# Binding a Hsp90 ATPase activator homologue domain, change by change

Our target is the Activator of Hsp90 ATPase homologue 1/2-like C-terminal domain-containing protein, and the binder is an antibody Fv.

Target sequence: MGHNIYFDLYINASKQQVFDAFCLPEHLNSWWTLKSSGQPELGATYNLNFTDTYNWFAKVSDIKPNEHFYLKMVNSDNDWMSTTFGITLEEDNNRTLVKFSHINWLENNHHYRFSAFCWSQLLQGLKNYIEKDIIIPFEKRN

Starting design, heavy (H:) then light (L:) variable domain: VH: EVQLVESGGGLVQPGGSLRLSCAASGFDLIDGKIHWVRKAPGKGLEWVARIQIVNGYTRYADSVKGRFTISADTSKNTAYLQMNSLRAEDTAVYYCSRYRIEDDEAKDYWGQGTLVTVSS VL: DIQMTQSPSSLSASVGDRVTITCRASQDVGIQLAWYQEKPGKAPKLLIYSASTLVSGVPSRFSGSRSGTDFTLTISSLQPEDFATYYCQQKNLSSWTFGQGTKVEIK

A model of the two together, with the target as the first chain:
Amino acid sequence: MGHNIYFDLYINASKQQVFDAFCLPEHLNSWWTLKSSGQPELGATYNLNFTDTYNWFAKVSDIKPNEHFYLKMVNSDNDWMSTTFGITLEEDNNRTLVKFSHINWLENNHHYRFSAFCWSQLLQGLKNYIEKDIIIPFEKRN
Amino acid sequence: EVQLVESGGGLVQPGGSLRLSCAASGFDLIDGKIHWVRKAPGKGLEWVARIQIVNGYTRYADSVKGRFTISADTSKNTAYLQMNSLRAEDTAVYYCSRYRIEDDEAKDYWGQGTLVTVSS
Amino acid sequence: DIQMTQSPSSLSASVGDRVTITCRASQDVGIQLAWYQEKPGKAPKLLIYSASTLVSGVPSRFSGSRSGTDFTLTISSLQPEDFATYYCQQKNLSSWTFGQGTKVEIK
């Protein structure tokens, strides 16, 4: 039995713009991570980098360009190890509905609840990045 | 007051090199991107290159890729455009520019431009 | 790469005329579309951002609209200071693309 985090948000951009911003390392490093690497291809490994020595690894578990993208954790903090996160995108009247999920948490503990709050802040950052070209320096990101 | 000031333009022979500078004041470059845009005589505006300062990511127009390099020095609050292997078609006024939306308002800044002339 | 096809390349108009300039994106750019005014010897001046939002201090005779990948700049009543070259520009996170420009001349 797992616990899941879900968020829906609208972004005033195309599905391609949102897809690229979520999965390409250049963009990941603008709204979330510090020096991540990876390629948006099924089974490819992402390094989700947060400091010079703090790295999480995930594999692309499901992808359809401009439609959906999911990463399954391979090496991370223990609470994330069982989890998968990503987005599904739907076009809605000249904007994109972003359906975010972070699923298969083993416990509804402090880290789970804190991650949900952090995701809400990070997803707002993604929206601001795409719509307004706002780039928050890494040390100020949640 | 926010300002961008370009410098380093001049006359250069084909195949030569120049380095343009974009000195920023009134804001820190680290928080955004710097773009270079040029206007050649009798032509429209053409985007040239961009750097995202915080992480150093760069992008270039196909017309300059491999010949031009954009960079920044945050300690001097200055961006640079190194132009190598210059051609006659690179003759233009070069602008640096910064854009973002904050406080529900577009913050769109341009320098005055610096003229680069590539001629024998 | 995203191409911006702007038309017309030039037009002649009288003070008081309604002027319409169009721009078509080669693919969906969302609302990341701006309109610039350029005069000789001056840097481009932003008029409209996010397809339809007027920059503070720009006269209300300027307006922008979007229908899919088609964008329009309208000047409702042309003034003497409006004779200039106008550009649309898409503002992708990776790169910018300008239209070819529209020169608005006095008739």

Everything here, structures and binding effects alike, is computed: plausible, but prediction rather than measurement. Residues are numbered sequentially along each chain.

## Round 1: L:Q27F

Adding L:Q27F to the binder should make binding weaker, so the starting design remains the best design so far. This position is in the first light-chain loop, where L:Gln27 makes only slight contact with target Gln16. The new Phe27 lies against that same residue. My inference is that a greasy ring is a poor partner for a polar glutamine side chain. A new hydrogen bond from the backbone of L:Val29 to target Gln17 does not make up for it.

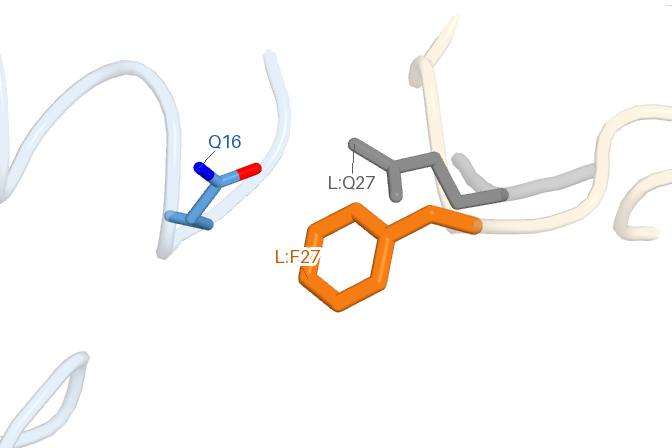
L:Q27F beside target Gln16, with the old side chain in gray, the new one in orange and the target in blue. Dashes in these pictures mark polar contacts in a single prediction; only those that persist from model to model count as bonds in the text.

## Round 2: H:Y57V

H:Y57V may render the binder less potent at binding the target than the best design so far, by prediction, and we don't keep it. H:Tyr57 sits in the second heavy-chain loop, resting on target Glu26 and hydrogen-bonding to target Asn29. Valine still touches Glu26, but the hydrogen bond is gone. The likely cost is the aromatic ring, the bond, or both; one change can't separate them.

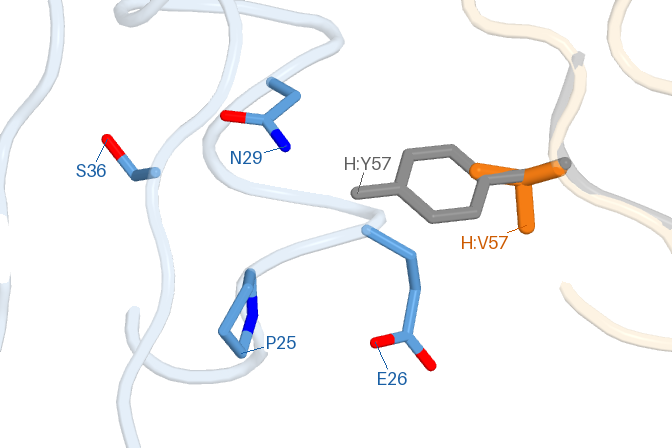
H:Y57V, shown with target Pro25, Glu26, Asn29 and Ser36.

## Round 3: H:Y57R

Carrying H:Y57R, the binder is predicted to attach to the target far less firmly, and the best design so far stands. On paper, a positive arginine near target Glu26 sounds attractive. But the model can't place this side chain with confidence, so there are no new contacts to read. All we can say is that the tyrosine's contacts with Glu26 and Asn29 are no longer assured, and that opposite charge alone doesn't rescue the position.

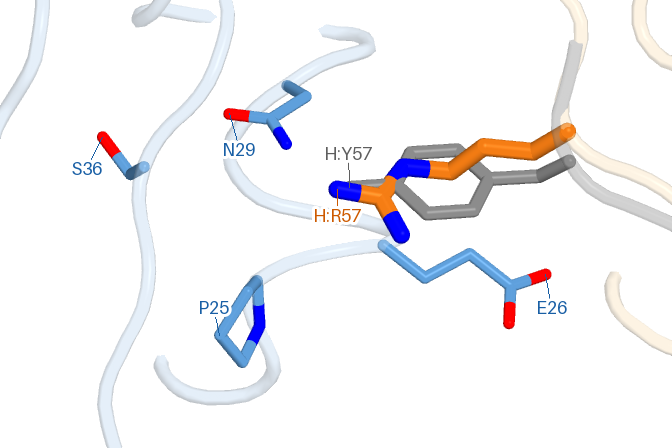
H:Y57R, shown with target Pro25, Glu26, Asn29 and Ser36.

## Round 4: H:Y57N

H:Y57N — predicted call: worse. We go back to tyrosine. Asparagine is polar and does find a hydrogen bond, from its side chain to the backbone of target Glu26, while still touching that residue. Elsewhere, L:Ser94 gains a hydrogen bond to Glu26, but L:Ile31 loses its packing on target Asn12. So a hydrogen bond at position 57 isn't enough by itself, and the missing aromatic ring becomes the more likely explanation.

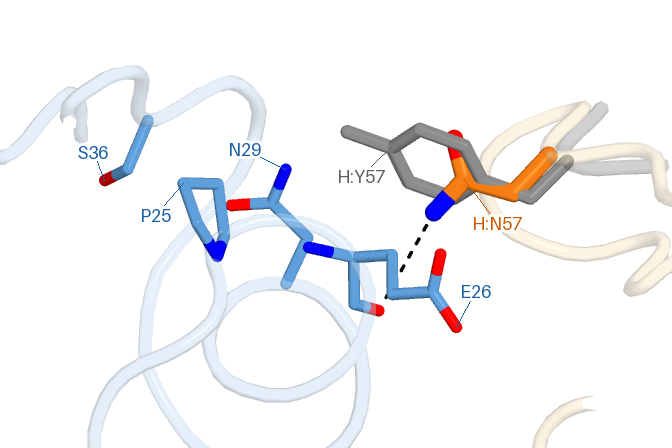
H:Y57N, shown with target Pro25, Glu26, Asn29 and Ser36.

## Round 5: H:Y57I

As long as H:Y57I is included, the binder is expected to underperform the best design so far, which again keeps its tyrosine. Isoleucine is bulkier than valine, yet the picture is the same: contact with target Glu26 survives and the hydrogen bond to target Asn29 does not. Extra aliphatic bulk seems unable to stand in for a flat aromatic ring.

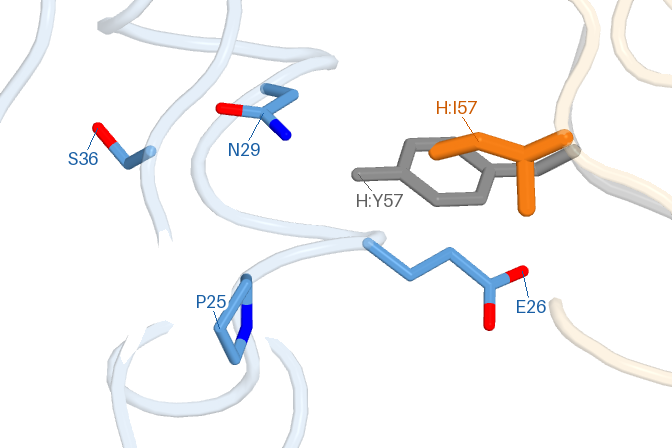
H:Y57I, shown with target Pro25, Glu26, Asn29 and Ser36.

## Round 6: H:D31N

Engineered into the best design so far, the H:D31N mutation is predicted to preserve binding to the target, roughly speaking. With no gain, we don't carry it forward. This residue, in the first heavy-chain loop, only grazes target Ile135 and Pro137, and asparagine does the same. The change removes a negative charge at nearly constant size, and at so light a contact that charge probably matters little.

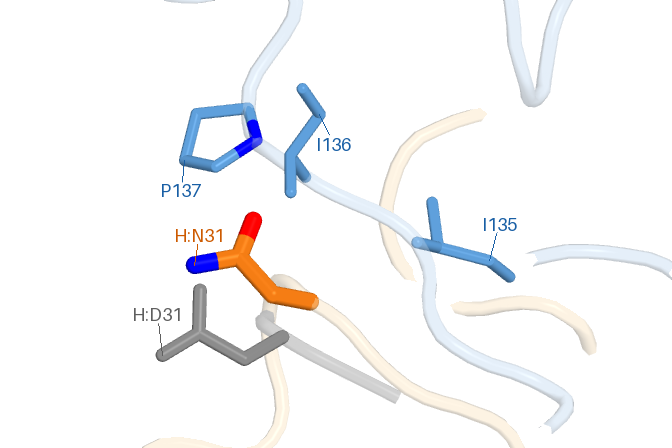
H:D31N, shown with target Ile135, Ile136 and Pro137.

## Round 7: L:V29L

Adding L:V29L to the binder should make binding no different, or nearly so, and the best design so far keeps its valine. L:Val29, in the first light-chain loop, has only a glancing contact with target Gln17. With leucine there, the residue's backbone hydrogen-bonds to Gln17. We have seen that bond before, appearing alongside weaker predicted binding, so it is probably not worth much.

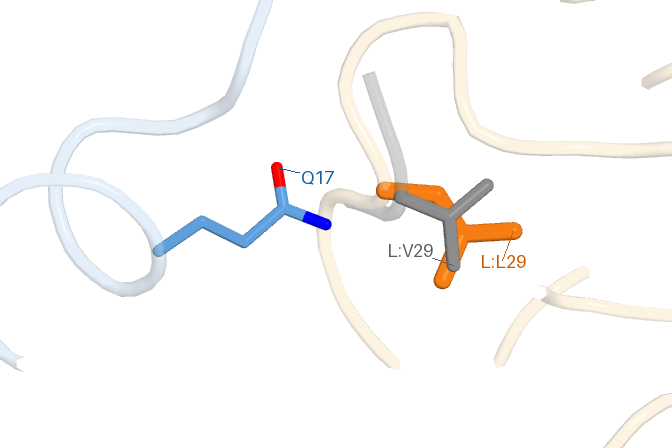
L:V29L beside target Gln17.

## Round 8: H:K33Y

H:K33Y may render the binder less potent at binding the target, the prediction says, so the lysine stays. H:Lys33, in the first heavy-chain loop, lies against target Asp133 and Ile135 and forms a salt bridge with Asp133. Tyrosine keeps the packing but has no positive charge to offer the aspartate, which is the likeliest reason for the loss. H:Ile101 also loses its backbone-to-backbone hydrogen bond with target Lys132, while H:Val54 gains packing on Ile135.

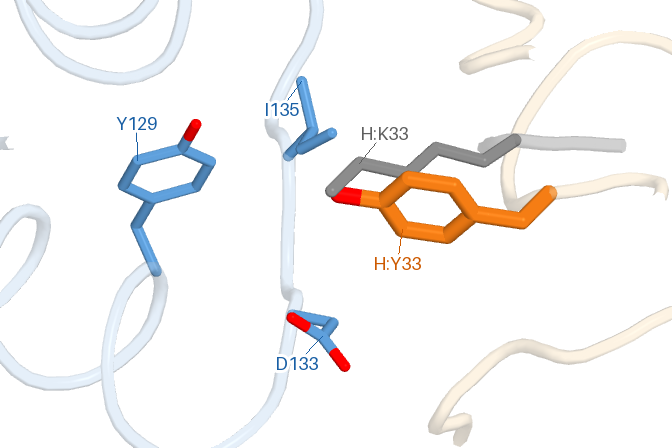
H:K33Y, shown with target Tyr129, Asp133 and Ile135.

## Round 9: H:R50Q

Carrying H:R50Q, the binder should attach to the target with about equal firmness, by prediction. It isn't adopted. Here the result is less intuitive: H:Arg50, in the second heavy-chain loop, has a salt bridge with target Glu26, and glutamine makes no steady contact at all. One plausible reading is that H:Arg59, which also pairs with Glu26, covers for the lost charge. L:Ser94 also picks up a hydrogen bond to target His27.

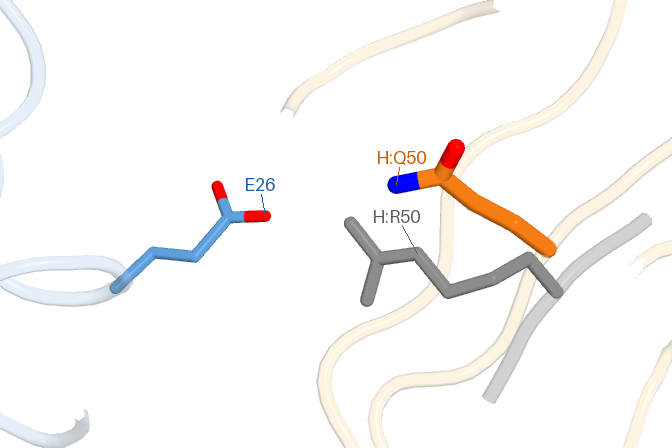
H:R50Q beside target Glu26.

## Round 10: H:N55Y

H:N55Y — predicted call: no real difference. The best design so far keeps its asparagine. H:Asn55, in the second heavy-chain loop, lightly brushes target Glu26, Asn29 and Ser30. The tyrosine reaches more: its side chain hydrogen-bonds to the backbone of target Asn29 and Phe138, and to target Arg141. Those contacts look like an improvement, yet they bring no predicted gain, and the structure doesn't tell us why.

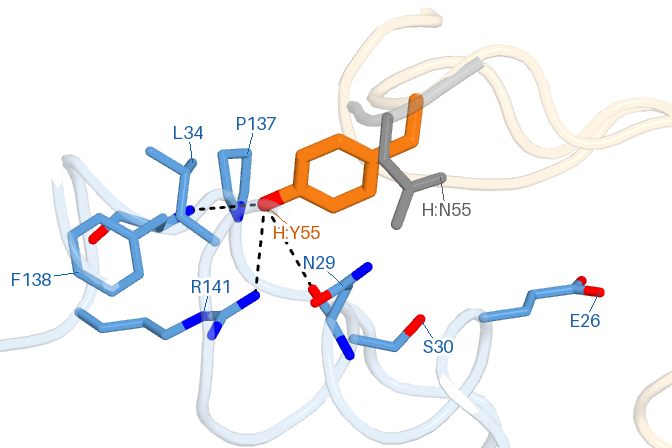
H:N55Y, shown with target Glu26, Asn29, Ser30, Leu34, Pro137, Phe138 and Arg141.

## Round 11: L:L93H

As long as L:L93H is included, the binder is predicted to underperform the best design so far by a wide margin, so leucine stays. L:Leu93, in the third light-chain loop, packs against target His27, Tyr129 and Ile130. The model has no trustworthy position for the histidine. The likely problem is a more polar side chain where a greasy one had been buried against its neighbors.

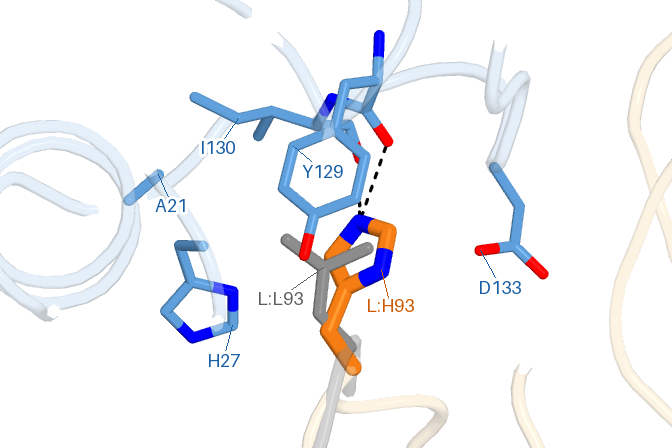
L:L93H, shown with target Ala21, His27, Tyr129, Ile130 and Asp133.

## Round 12: L:L93K

Engineered into the best design so far, the L:L93K mutation is predicted to loosen binding to the target, again by a large amount. We return to leucine. Lysine is long, flexible and charged, and its placement too is uncertain. Two different polar replacements now fail in the predictions, which fits a need for a nonpolar side chain here.

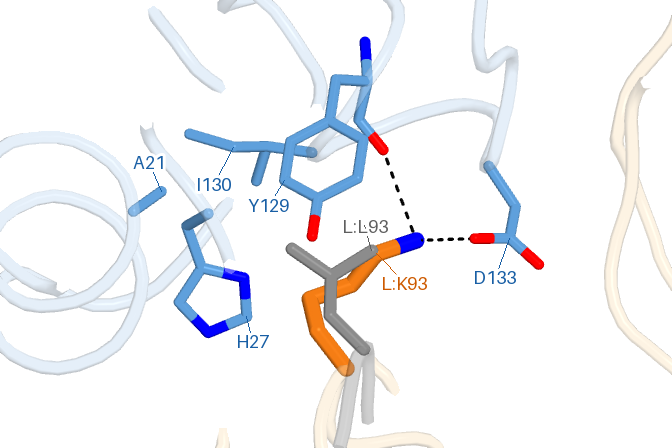
L:L93K, shown with target Ala21, His27, Tyr129, Ile130 and Asp133.

## Round 13: H:Q52I

Adding H:Q52I to the binder should make binding much tighter, and it becomes the best design so far. H:Gln52, in the second heavy-chain loop, hydrogen-bonds to target Ser30 and packs on target Ile135. Isoleucine gives up both and rests on target Glu26 instead. Around it, H:Lys33 now packs on target Tyr129, and H:Asn55 packs on target Asn29 and hydrogen-bonds through its side chain to the backbone of Glu26. H:Tyr57 loses its hydrogen bond to Asn29. A nonpolar side chain may simply suit this spot better, though the neighbors' shifts could contribute.

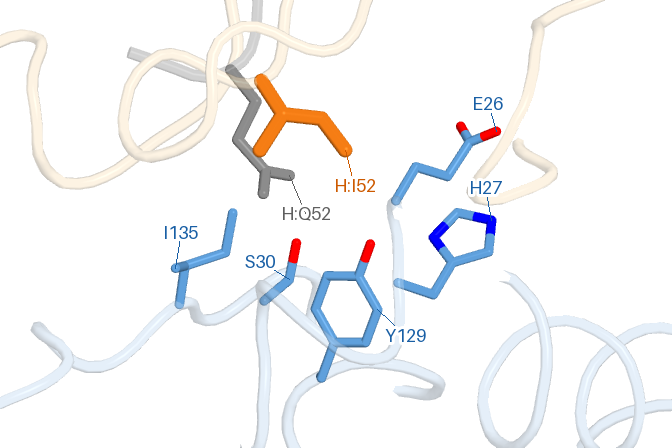
H:Q52I, shown with target Glu26, His27, Ser30, Tyr129 and Ile135.

## Round 14: H:Y57F

H:Y57F may render the binder about equally potent at binding the target, as predicted against the new best design so far, which keeps H:Tyr57. With H:Ile52 in place, the tyrosine packs on target Pro25 and Glu26 and no longer bonds to Asn29. Phenylalanine packs on the same two residues. It lacks only the hydroxyl, so the ring appears to do most of the work in this setting.

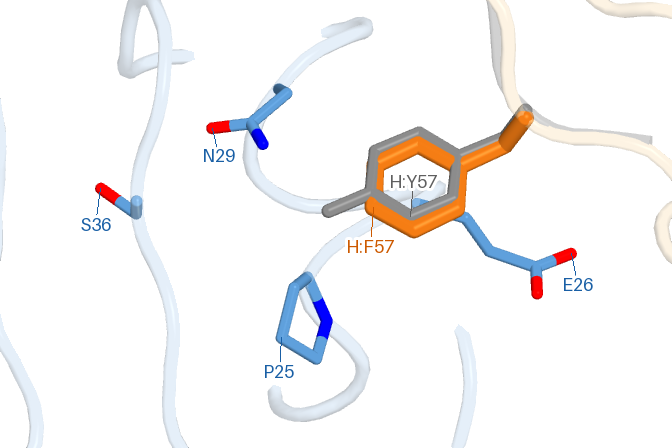
H:Y57F, shown with target Pro25, Glu26, Asn29 and Ser36.

## Round 15: L:S94N

Carrying L:S94N, the binder is predicted to attach to the target more firmly, and the change is kept. L:Ser94, in the third light-chain loop, hydrogen-bonds to target His27. The longer asparagine bonds to both His27 and target Asp20, and that added reach is the likely benefit. Nearby, L:Asn92 gains a hydrogen bond to target Gln16 as L:Gln27 loses its own, L:Leu93 packs on target Ala21, and L:Arg66 hydrogen-bonds to the backbone of target Asn94.

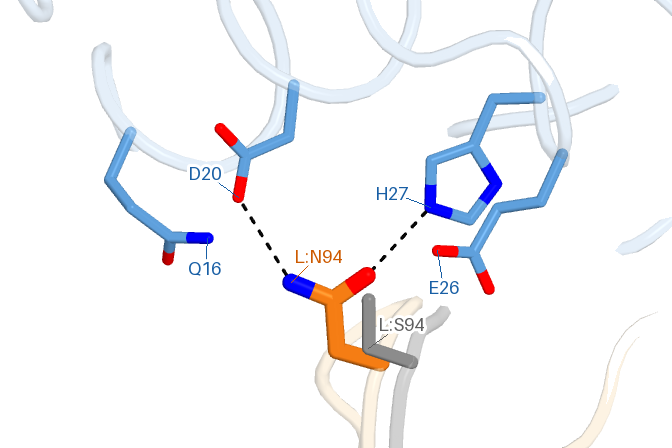
L:S94N, shown with target Gln16, Asp20, Glu26 and His27.

## The final design: H:Q52I with L:S94N

The overall best carries these two changes, and its predicted binding is far better than the starting design's.

Final design, heavy then light: VH: EVQLVESGGGLVQPGGSLRLSCAASGFDLIDGKIHWVRKAPGKGLEWVARIIIVNGYTRYADSVKGRFTISADTSKNTAYLQMNSLRAEDTAVYYCSRYRIEDDEAKDYWGQGTLVTVSS VL: DIQMTQSPSSLSASVGDRVTITCRASQDVGIQLAWYQEKPGKAPKLLIYSASTLVSGVPSRFSGSRSGTDFTLTISSLQPEDFATYYCQQKNLNSWTFGQGTKVEIK

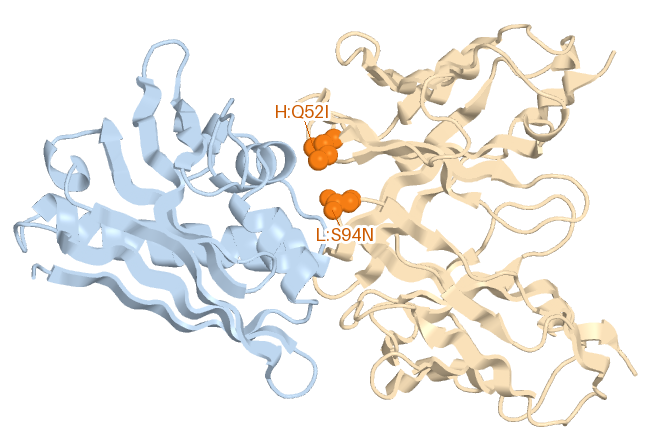
The whole final complex, target in pale blue and binder in pale orange, with the side chains that differ from the start as orange spheres.

## What this target wants from a binder

The predictions favor a nonpolar side chain at H:52, where isoleucine far outdoes glutamine, and leucine at L:93, where histidine and lysine both do badly. At H:57 they favor an aromatic ring: valine, isoleucine, asparagine and arginine all fall short, while phenylalanine matches tyrosine, though it was tried only alongside H:Ile52.

Charge matters selectively. A positive residue at H:33 suits target Asp133. Near target Glu26, H:Arg50 looks dispensable, perhaps because H:Arg59 remains; H:Arg59 itself is untested. At L:94, asparagine is favored for reaching both Asp20 and His27.

What to avoid is polar or charged side chains at L:93, a non-aromatic residue at H:57, and a greasy ring at L:27 beside Gln16. Be wary, too, of counting contacts: the extra hydrogen bonds at H:55 and L:29 bring no predicted gain. One loose end is L:Asp28, which sits near the like-charged target Glu91 and was never changed.